# Editing a minibinder against a Myxococcales phosphoesterase

Target, a phosphoesterase from Myxococcales: MRVGLVSDTHGLVDPRLPEVLEGADLVLHAGDIVKPEILAVLREIAPVKAVRGNNDEGLPALARLPETAVVEVGALTLLLVHDLGARERPKLPARPLLARHRPELVVHGHSHRPGAARVGGTLFVNPGSAGPRRFSLPRTAAILEVRGRAVRVTFFDLSREAPAPFGDPIEAAL

Starting binder: GLSREELRREALENYEVAKREAETFEREMEVLEARFKEFAETASPESRARLQEELNRHTDRGIDVLDRLERQQRRLENVMAQ

Predicted structure:
């Protein structure tokens, strides 16, 4: 199963996203959408699940998005949340959801810092921001591939004319 | 509640405060990023990790500052459209 991961678009529709997300079975947006246009573009690629970020509060087009989502990806359970806090000590609302659902995967945004790390039995993934550049942080999106309980996360740099791999893929058996 | 004129004045003041905070923070971040880039090439692995943690902490605060500016700008635009 091939899952597109996007976050923190902040009203931007980056033209490189369709190439990165090609062949996705599902696209997840981890929040700070600001303008619904990105969701429409993503839906042309695959079914979309999205959550609200801090900057989505009070926007009518986005007010009905959930704060969190629990998503089944193959045999694995994924928690989608915008502002996780610390991975070792998540804040509300994520902390009780982690205890209840015991997801193998958590996708989150907010910091605009791409990366993945395993904490306990859970792989935490931040796809980074596909929105306007913030400081020296990269602009990225990611692809999550799930085969049985094996996962692979690949990040893509959006700052160049064509998207290019960002760092090495991260692999785990969950 | 506040009158329409009072709401507009409040929104403008909040936006200007957030804008000045963001401008100050961006200048500070440029200096910190430049020092990190210059120093990290010669720093020990331990010193480089400590510098990276400091940069990450400042960047996290900067994200919150820019998020607030974005919200205040939107609030000002909404109030002015009324």
């Amino acid at each position: 199963m091939r899952v597109g991961l996007v976050s923190d678009t902040h009203g931007l529709v980056d033209p490189r996203l369709p190439e990165v997300l090609e062949g996705a079975d599902l696209v997840l947006h981890a929040g700070d959408i600001v303008k619904p246009e990105i969701l429409a573009v993503l839906r042309e690629i695959a079914p979309v699940k999205a959550v609200r970020g801090n900057n989505d509060e009070g926007l009518p087009a986005l007010a009905r998005l959930p704060e969190t989502a629990v998503v089944e990806v193959g045999a694995l359970t994924l928690l989608l949340v915008h502002d996780l806090g610390a991975r070792e000590r998540p804040k509300l609302p994520a902390r009780p959801l982690l205890a209840r659902h015991r997801p193998e995967l958590v996708v989150h945004g907010h910091s605009h810092r791409p990366g993945a790390a395993r904490v306990g039995g859970t792989l935490f993934v931040n796809p980074g921001s596909a929105g306007p550049r913030r400081f020296s942080l990269p602009r990225t999106a990611a692809i999550l591939e799930v085969r049985g309980r094996a996962v692979r996360v690949t990040f893509f740099d959006l700052s160049r004319e064509a998207p290019a791999p960002f760092g090495d893929p991260i692999e785990a058996a969950l | 509640g506040l009158s329409r004129e009072e709401l507009r004045r409040e929104a403008l003041e909040n936006y200007e405060v957030a804008k000045r905070e963001a401008e100050t923070f961006e200048r500070e971040m440029e200096v910190l990023e430049a020092r990190f880039k210059e120093f990290a090439e010669t720093a020990s692995p331990e010193s480089r990790a400590r510098l990276q943690e400091e940069l990450n902490r400042h960047t996290d605060r900067g994200i919150d500052v820019l998020d607030r500016l974005e919200r205040q700008q939107r609030r000002l635009e909404n109030v002015m459209a009324q």

All structures and outcomes here are computed predictions, not laboratory measurements.

## The middle of helix 2 and its neighbors

Problem 1. The starting binder is the first reference, the best design so far. On its helix 2, D60 forms a salt bridge with target R113, and L66 rests against target R134 and F135. What do the edits D60Q and L66D do?

Solution. Together they are expected to reduce affinity. Q60 touches target S111 instead, while D66 keeps only F135. The lost charge pair and the lost hydrophobic packing could both contribute.

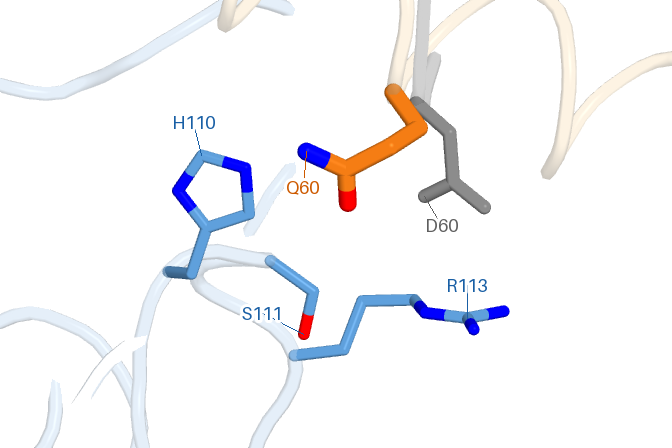
D60Q, with the old side chain in gray, the new one in orange, and target H110, S111 and R113 in blue. These views use one predicted model apiece and draw its polar contacts as dashes; the text goes by what most predictions agree on, which may be fewer bonds.

Problem 2. Binder G62, on helix 2, only grazes target F135. How does G62K fare?

Solution. Expected affinity is sharply reduced. No reliable bound structure emerges, so crowding by the long lysine is only a possible explanation.

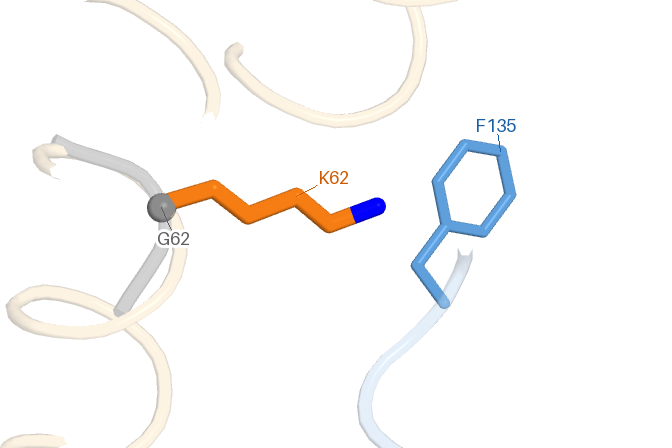
G62K with target F135.

Problem 3. Binder T59 lies against target L137, one turn from G62 and its faint contact with target F135. What follows from T59Q with G62A?

Solution. Predicted affinity is essentially unchanged, and the reference stays. Q59 keeps L137 and hydrogen bonds to target R113, A62 meets F135, and binder R71 settles against target N55. These added contacts bring no evident net benefit.

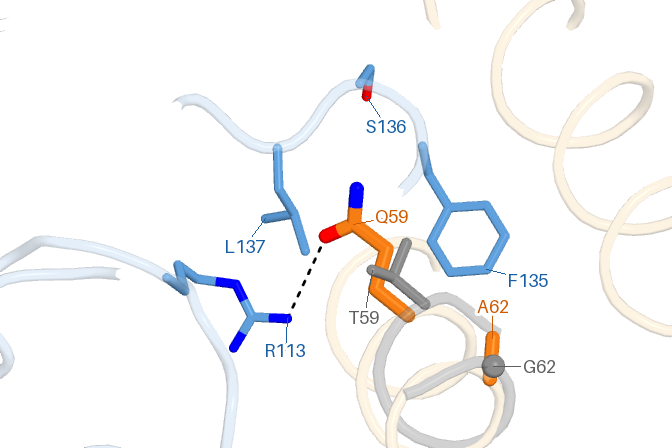
T59Q and G62A with target R113, F135, S136 and L137.

Problem 4. Binder M29, on helix 1, touches target F135. On helix 2, D67 forms a salt bridge with target R134 and packs and hydrogen bonds with target N55, but lies near the like charge of target D32. What do M29N and D67N do?

Solution. This step is expected to leave affinity about level, so neither edit is kept. N29 still touches F135. N67 hydrogen bonds to R134 and holds N55 through packing and a backbone hydrogen bond. Relief from repulsion may offset the lost salt bridge.

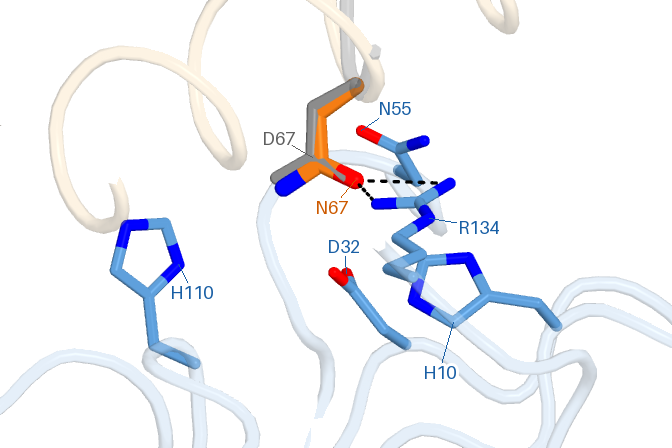
D67N with target D32, N55 and R134.

Problem 5. Binder L66 covers target R134 and F135, while D67 engages target N55 and R134. What happens with L66E and D67S?

Solution. The prediction is reduced affinity. E66 retains only F135, and S67 only a hydrogen bond to N55. Both let go of R134, a likely cost that cannot be assigned to either edit alone.

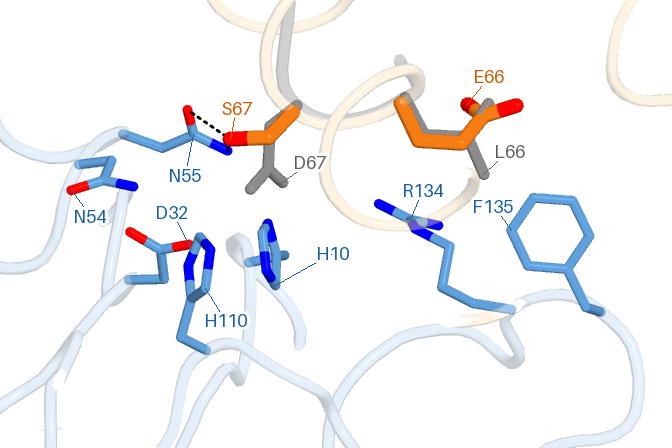
L66E and D67S with target D32, N55, R134 and F135.

Problem 6. Binder I63, on helix 2, nestles among target H112, R134, F135 and L137. What is the effect of I63Y?

Solution. It is expected to reduce affinity greatly. The complex cannot be modelled with confidence, but a site that surrounds isoleucine plausibly lacks room for a tyrosine ring.

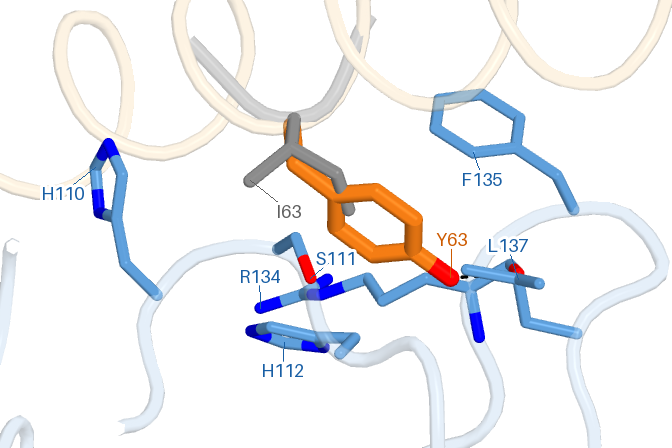
I63Y with target H112, R134, F135 and L137.

Problem 7. Binder G62 has no side chain and hardly reaches target F135. What does G62F change?

Solution. Modelled affinity is reduced. F62 and binder E33 now lean on F135, but binder I63 and L66 lose contact with it. The ring seems to displace existing packing. Limited space would fit lysine, alanine and phenylalanine alike.

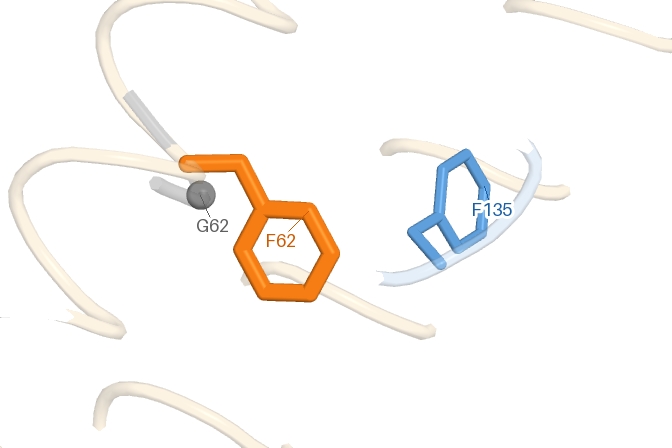
G62F with target F135.

## Helix 2 facing target H10, N55 and R113

Problem 8. Binder D60 pairs with target R113. Farther along helix 2, E70 rests on target H10, hydrogen bonds to it and to target N55, and forms a salt bridge with target R134. How do D60Y and E70L fare?

Solution. A large reduction in affinity is expected, and there is no trustworthy structure to inspect. Removing two carboxylates that pair with arginines is a plausible cause, though their shares are unknown.

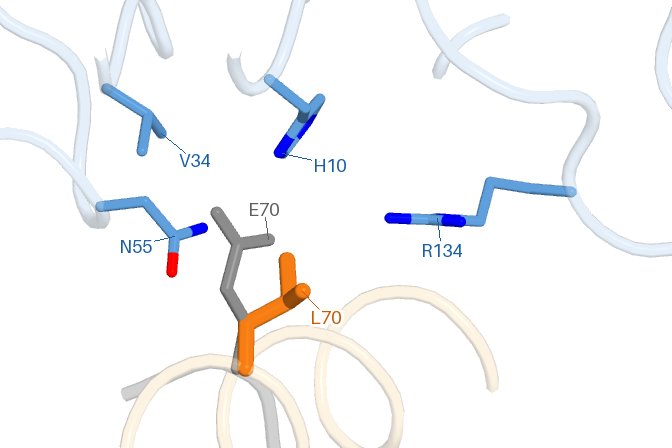
E70L with target H10, N55 and R134.

Problem 9. Binder E70 links target H10, N55 and R134. What does E70Q, similar in shape but neutral, do alone?

Solution. This edit is expected to reduce affinity. Q70 keeps just the hydrogen bond to H10, and binder R71 loses its own to N55. The carboxylate appears to organize a polar network that an amide only partly sustains.

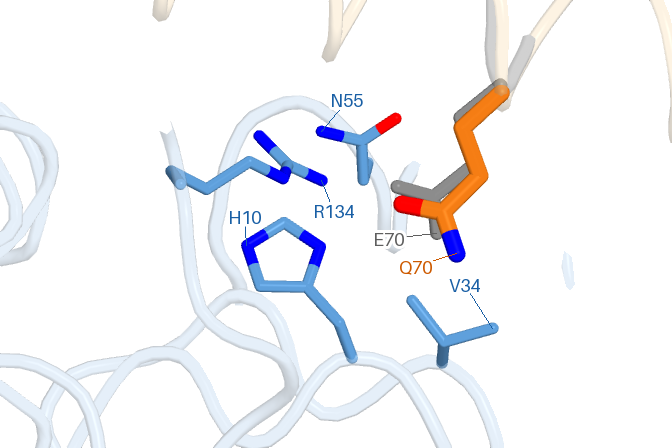
E70Q with target H10, N55 and R134.

Problem 10. What if the same binder glutamate, bonded to target H10, N55 and R134, undergoes E70I?

Solution. Predicted affinity is reduced severely. I70 scarcely reaches those three partners, and binder R71 again loses its hydrogen bond to N55. Unlike glutamine, this side chain cannot hydrogen bond, which may explain the larger loss.

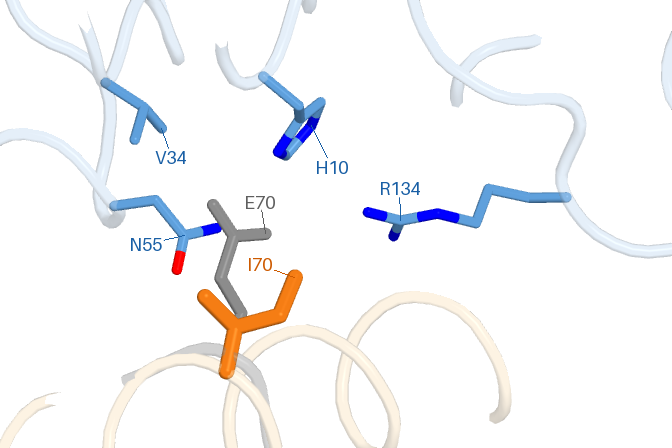
E70I with target H10, N55 and R134.

## Around target F135, L137 and L59

Problem 11. Binder T59 sits against target L137. What comes of T59Y?

Solution. The edit is expected to enhance affinity, and this design becomes the reference. Y59 spans target F135 and L137, although binder I63 loses F135. A longer side chain probably reaches more of this target loop than threonine can.

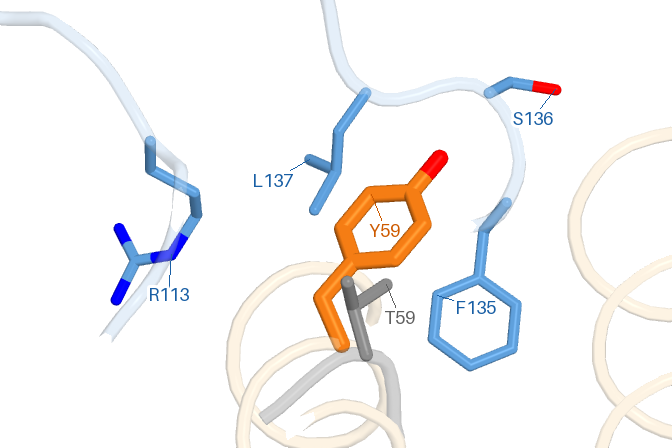
T59Y with target R113, F135, S136 and L137.

Problem 12. Binder E30, on helix 1, has no lasting target contact. R74, on helix 2, touches target L59 and hydrogen bonds to the backbone of target N55. What do E30A and R74I do?

Solution. Enhanced affinity is predicted, so both join Y59 in the reference. A30 also lacks a steady contact. I74 keeps target L59 without the hydrogen bond, and binder R71 gains packing against N55. Isoleucine may better suit the neighboring leucine, but neither edit is tested alone.

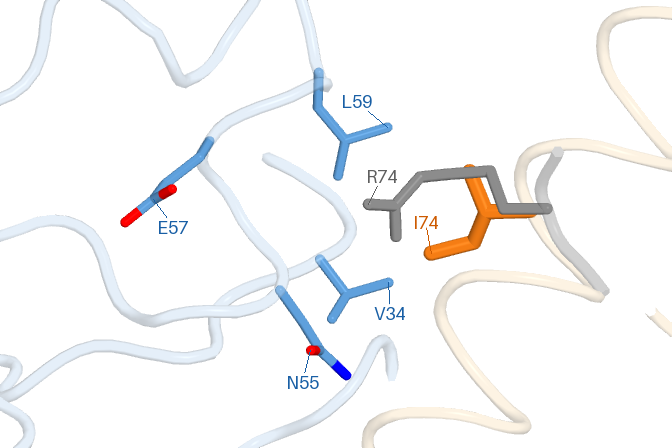
R74I with target V34, N55, E57 and L59.

Problem 13. Binder F25, on helix 1, leans on target F135, while L51, on helix 2, makes no persistent target contact. How do F25V and L51A fare?

Solution. The pair is expected to enhance affinity and is carried into the reference. V25 still touches F135, and A51 gains no partner. Binder I63 regains F135 while losing a contact with target H110. The smaller valine may let F135 settle against I63, although L51A could contribute indirectly.

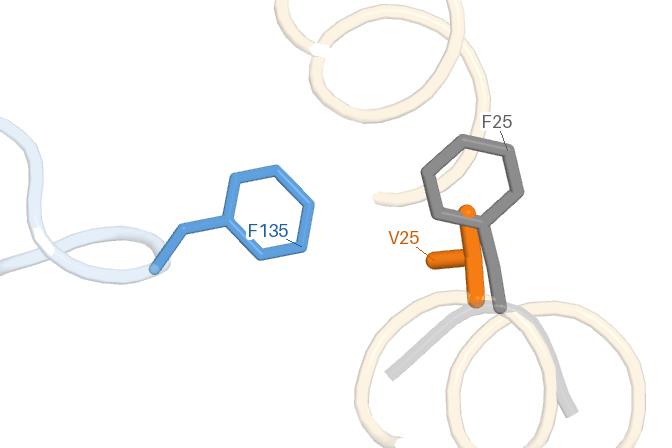
F25V with target F135.

## Helix 2 beside target R113 and H10

Problem 14. In this reference, binder D60 still pairs with target R113, and E70 packs and hydrogen bonds with target H10 and N55. What results from D60L and E70V?

Solution. Expected affinity is reduced, and the reference stands. L60 touches only target S111, and V70 only N55. Binder I63 loses target L137, while D67 swaps its backbone hydrogen bond to N55 for a side-chain one. Losing the two acids' polar contacts is again the likely cost.

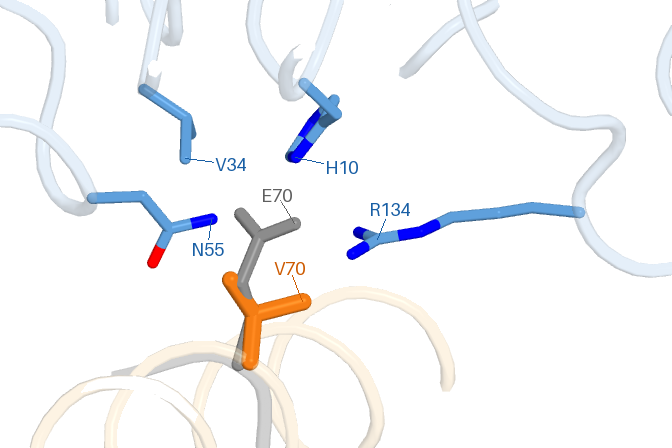
E70V with target H10, N55 and R134.

Problem 15. Binder Y59 lies across target F135 and L137. What does Y59Q do?

Solution. Little change in affinity is expected, so Y59 stays. Q59 keeps L137 and hydrogen bonds to target R113 and S136. Binder N56 gains hydrogen bonds to R113, and binder E33 meets F135. Polar contacts may replace the ring's packing. Glutamine only matches threonine in step 3, but there it comes with G62A in a different background.

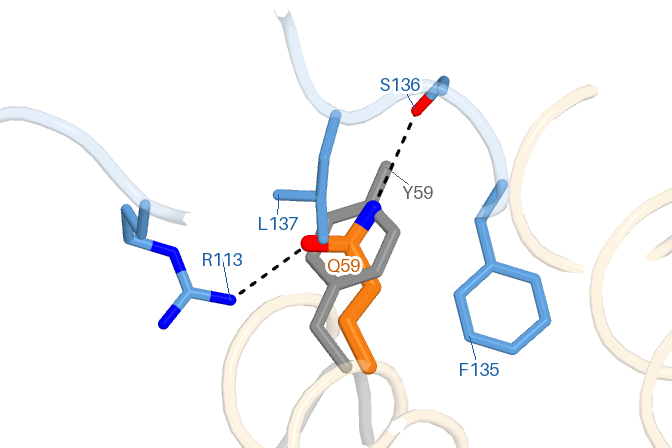
Y59Q with target R113, F135, S136 and L137.

## The whole interface

The best design is the reference from step 13, carrying F25V, E30A, L51A, T59Y and R74I. Its predicted affinity is greatly enhanced over the start.

Final binder: GLSREELRREALENYEVAKREAETVEREMAVLEARFKEFAETASPESRARAQEELNRHYDRGIDVLDRLERQQIRLENVMAQ

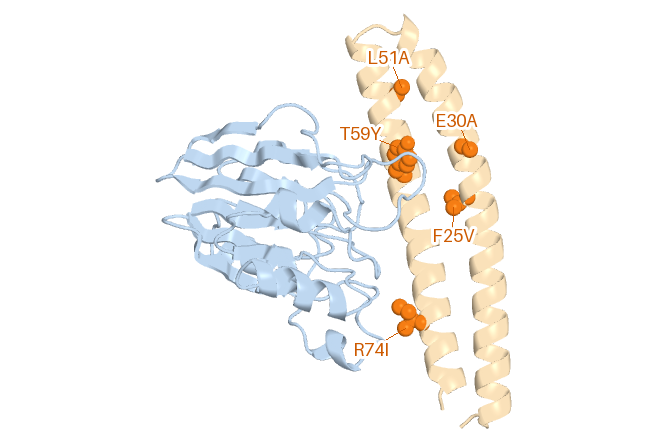
The final complex, with the target in pale blue, the binder in pale orange, and side chains that differ from the start as orange spheres.

The predictions favor hydrophobic packing around the target loop from R134 to L137, supplied by binder V25, M29, Y59, I63 and L66. Glutamine serves about as well as tyrosine at binder position 59. Valine at 25 and isoleucine at 74, the latter facing target L59, are each favored as part of a paired edit.

Among polar contacts, they favor binder E70 facing target H10 and N55, and D60 facing target R113, though the evidence for D60, as for L66, comes only from paired edits. Binder position 67 appears to accept aspartate or asparagine, both of which reach target N55 and R134.

The predictions favor keeping binder position 62 small, and avoiding tyrosine at 63, acids at 66, and uncharged replacements at 60 and 70.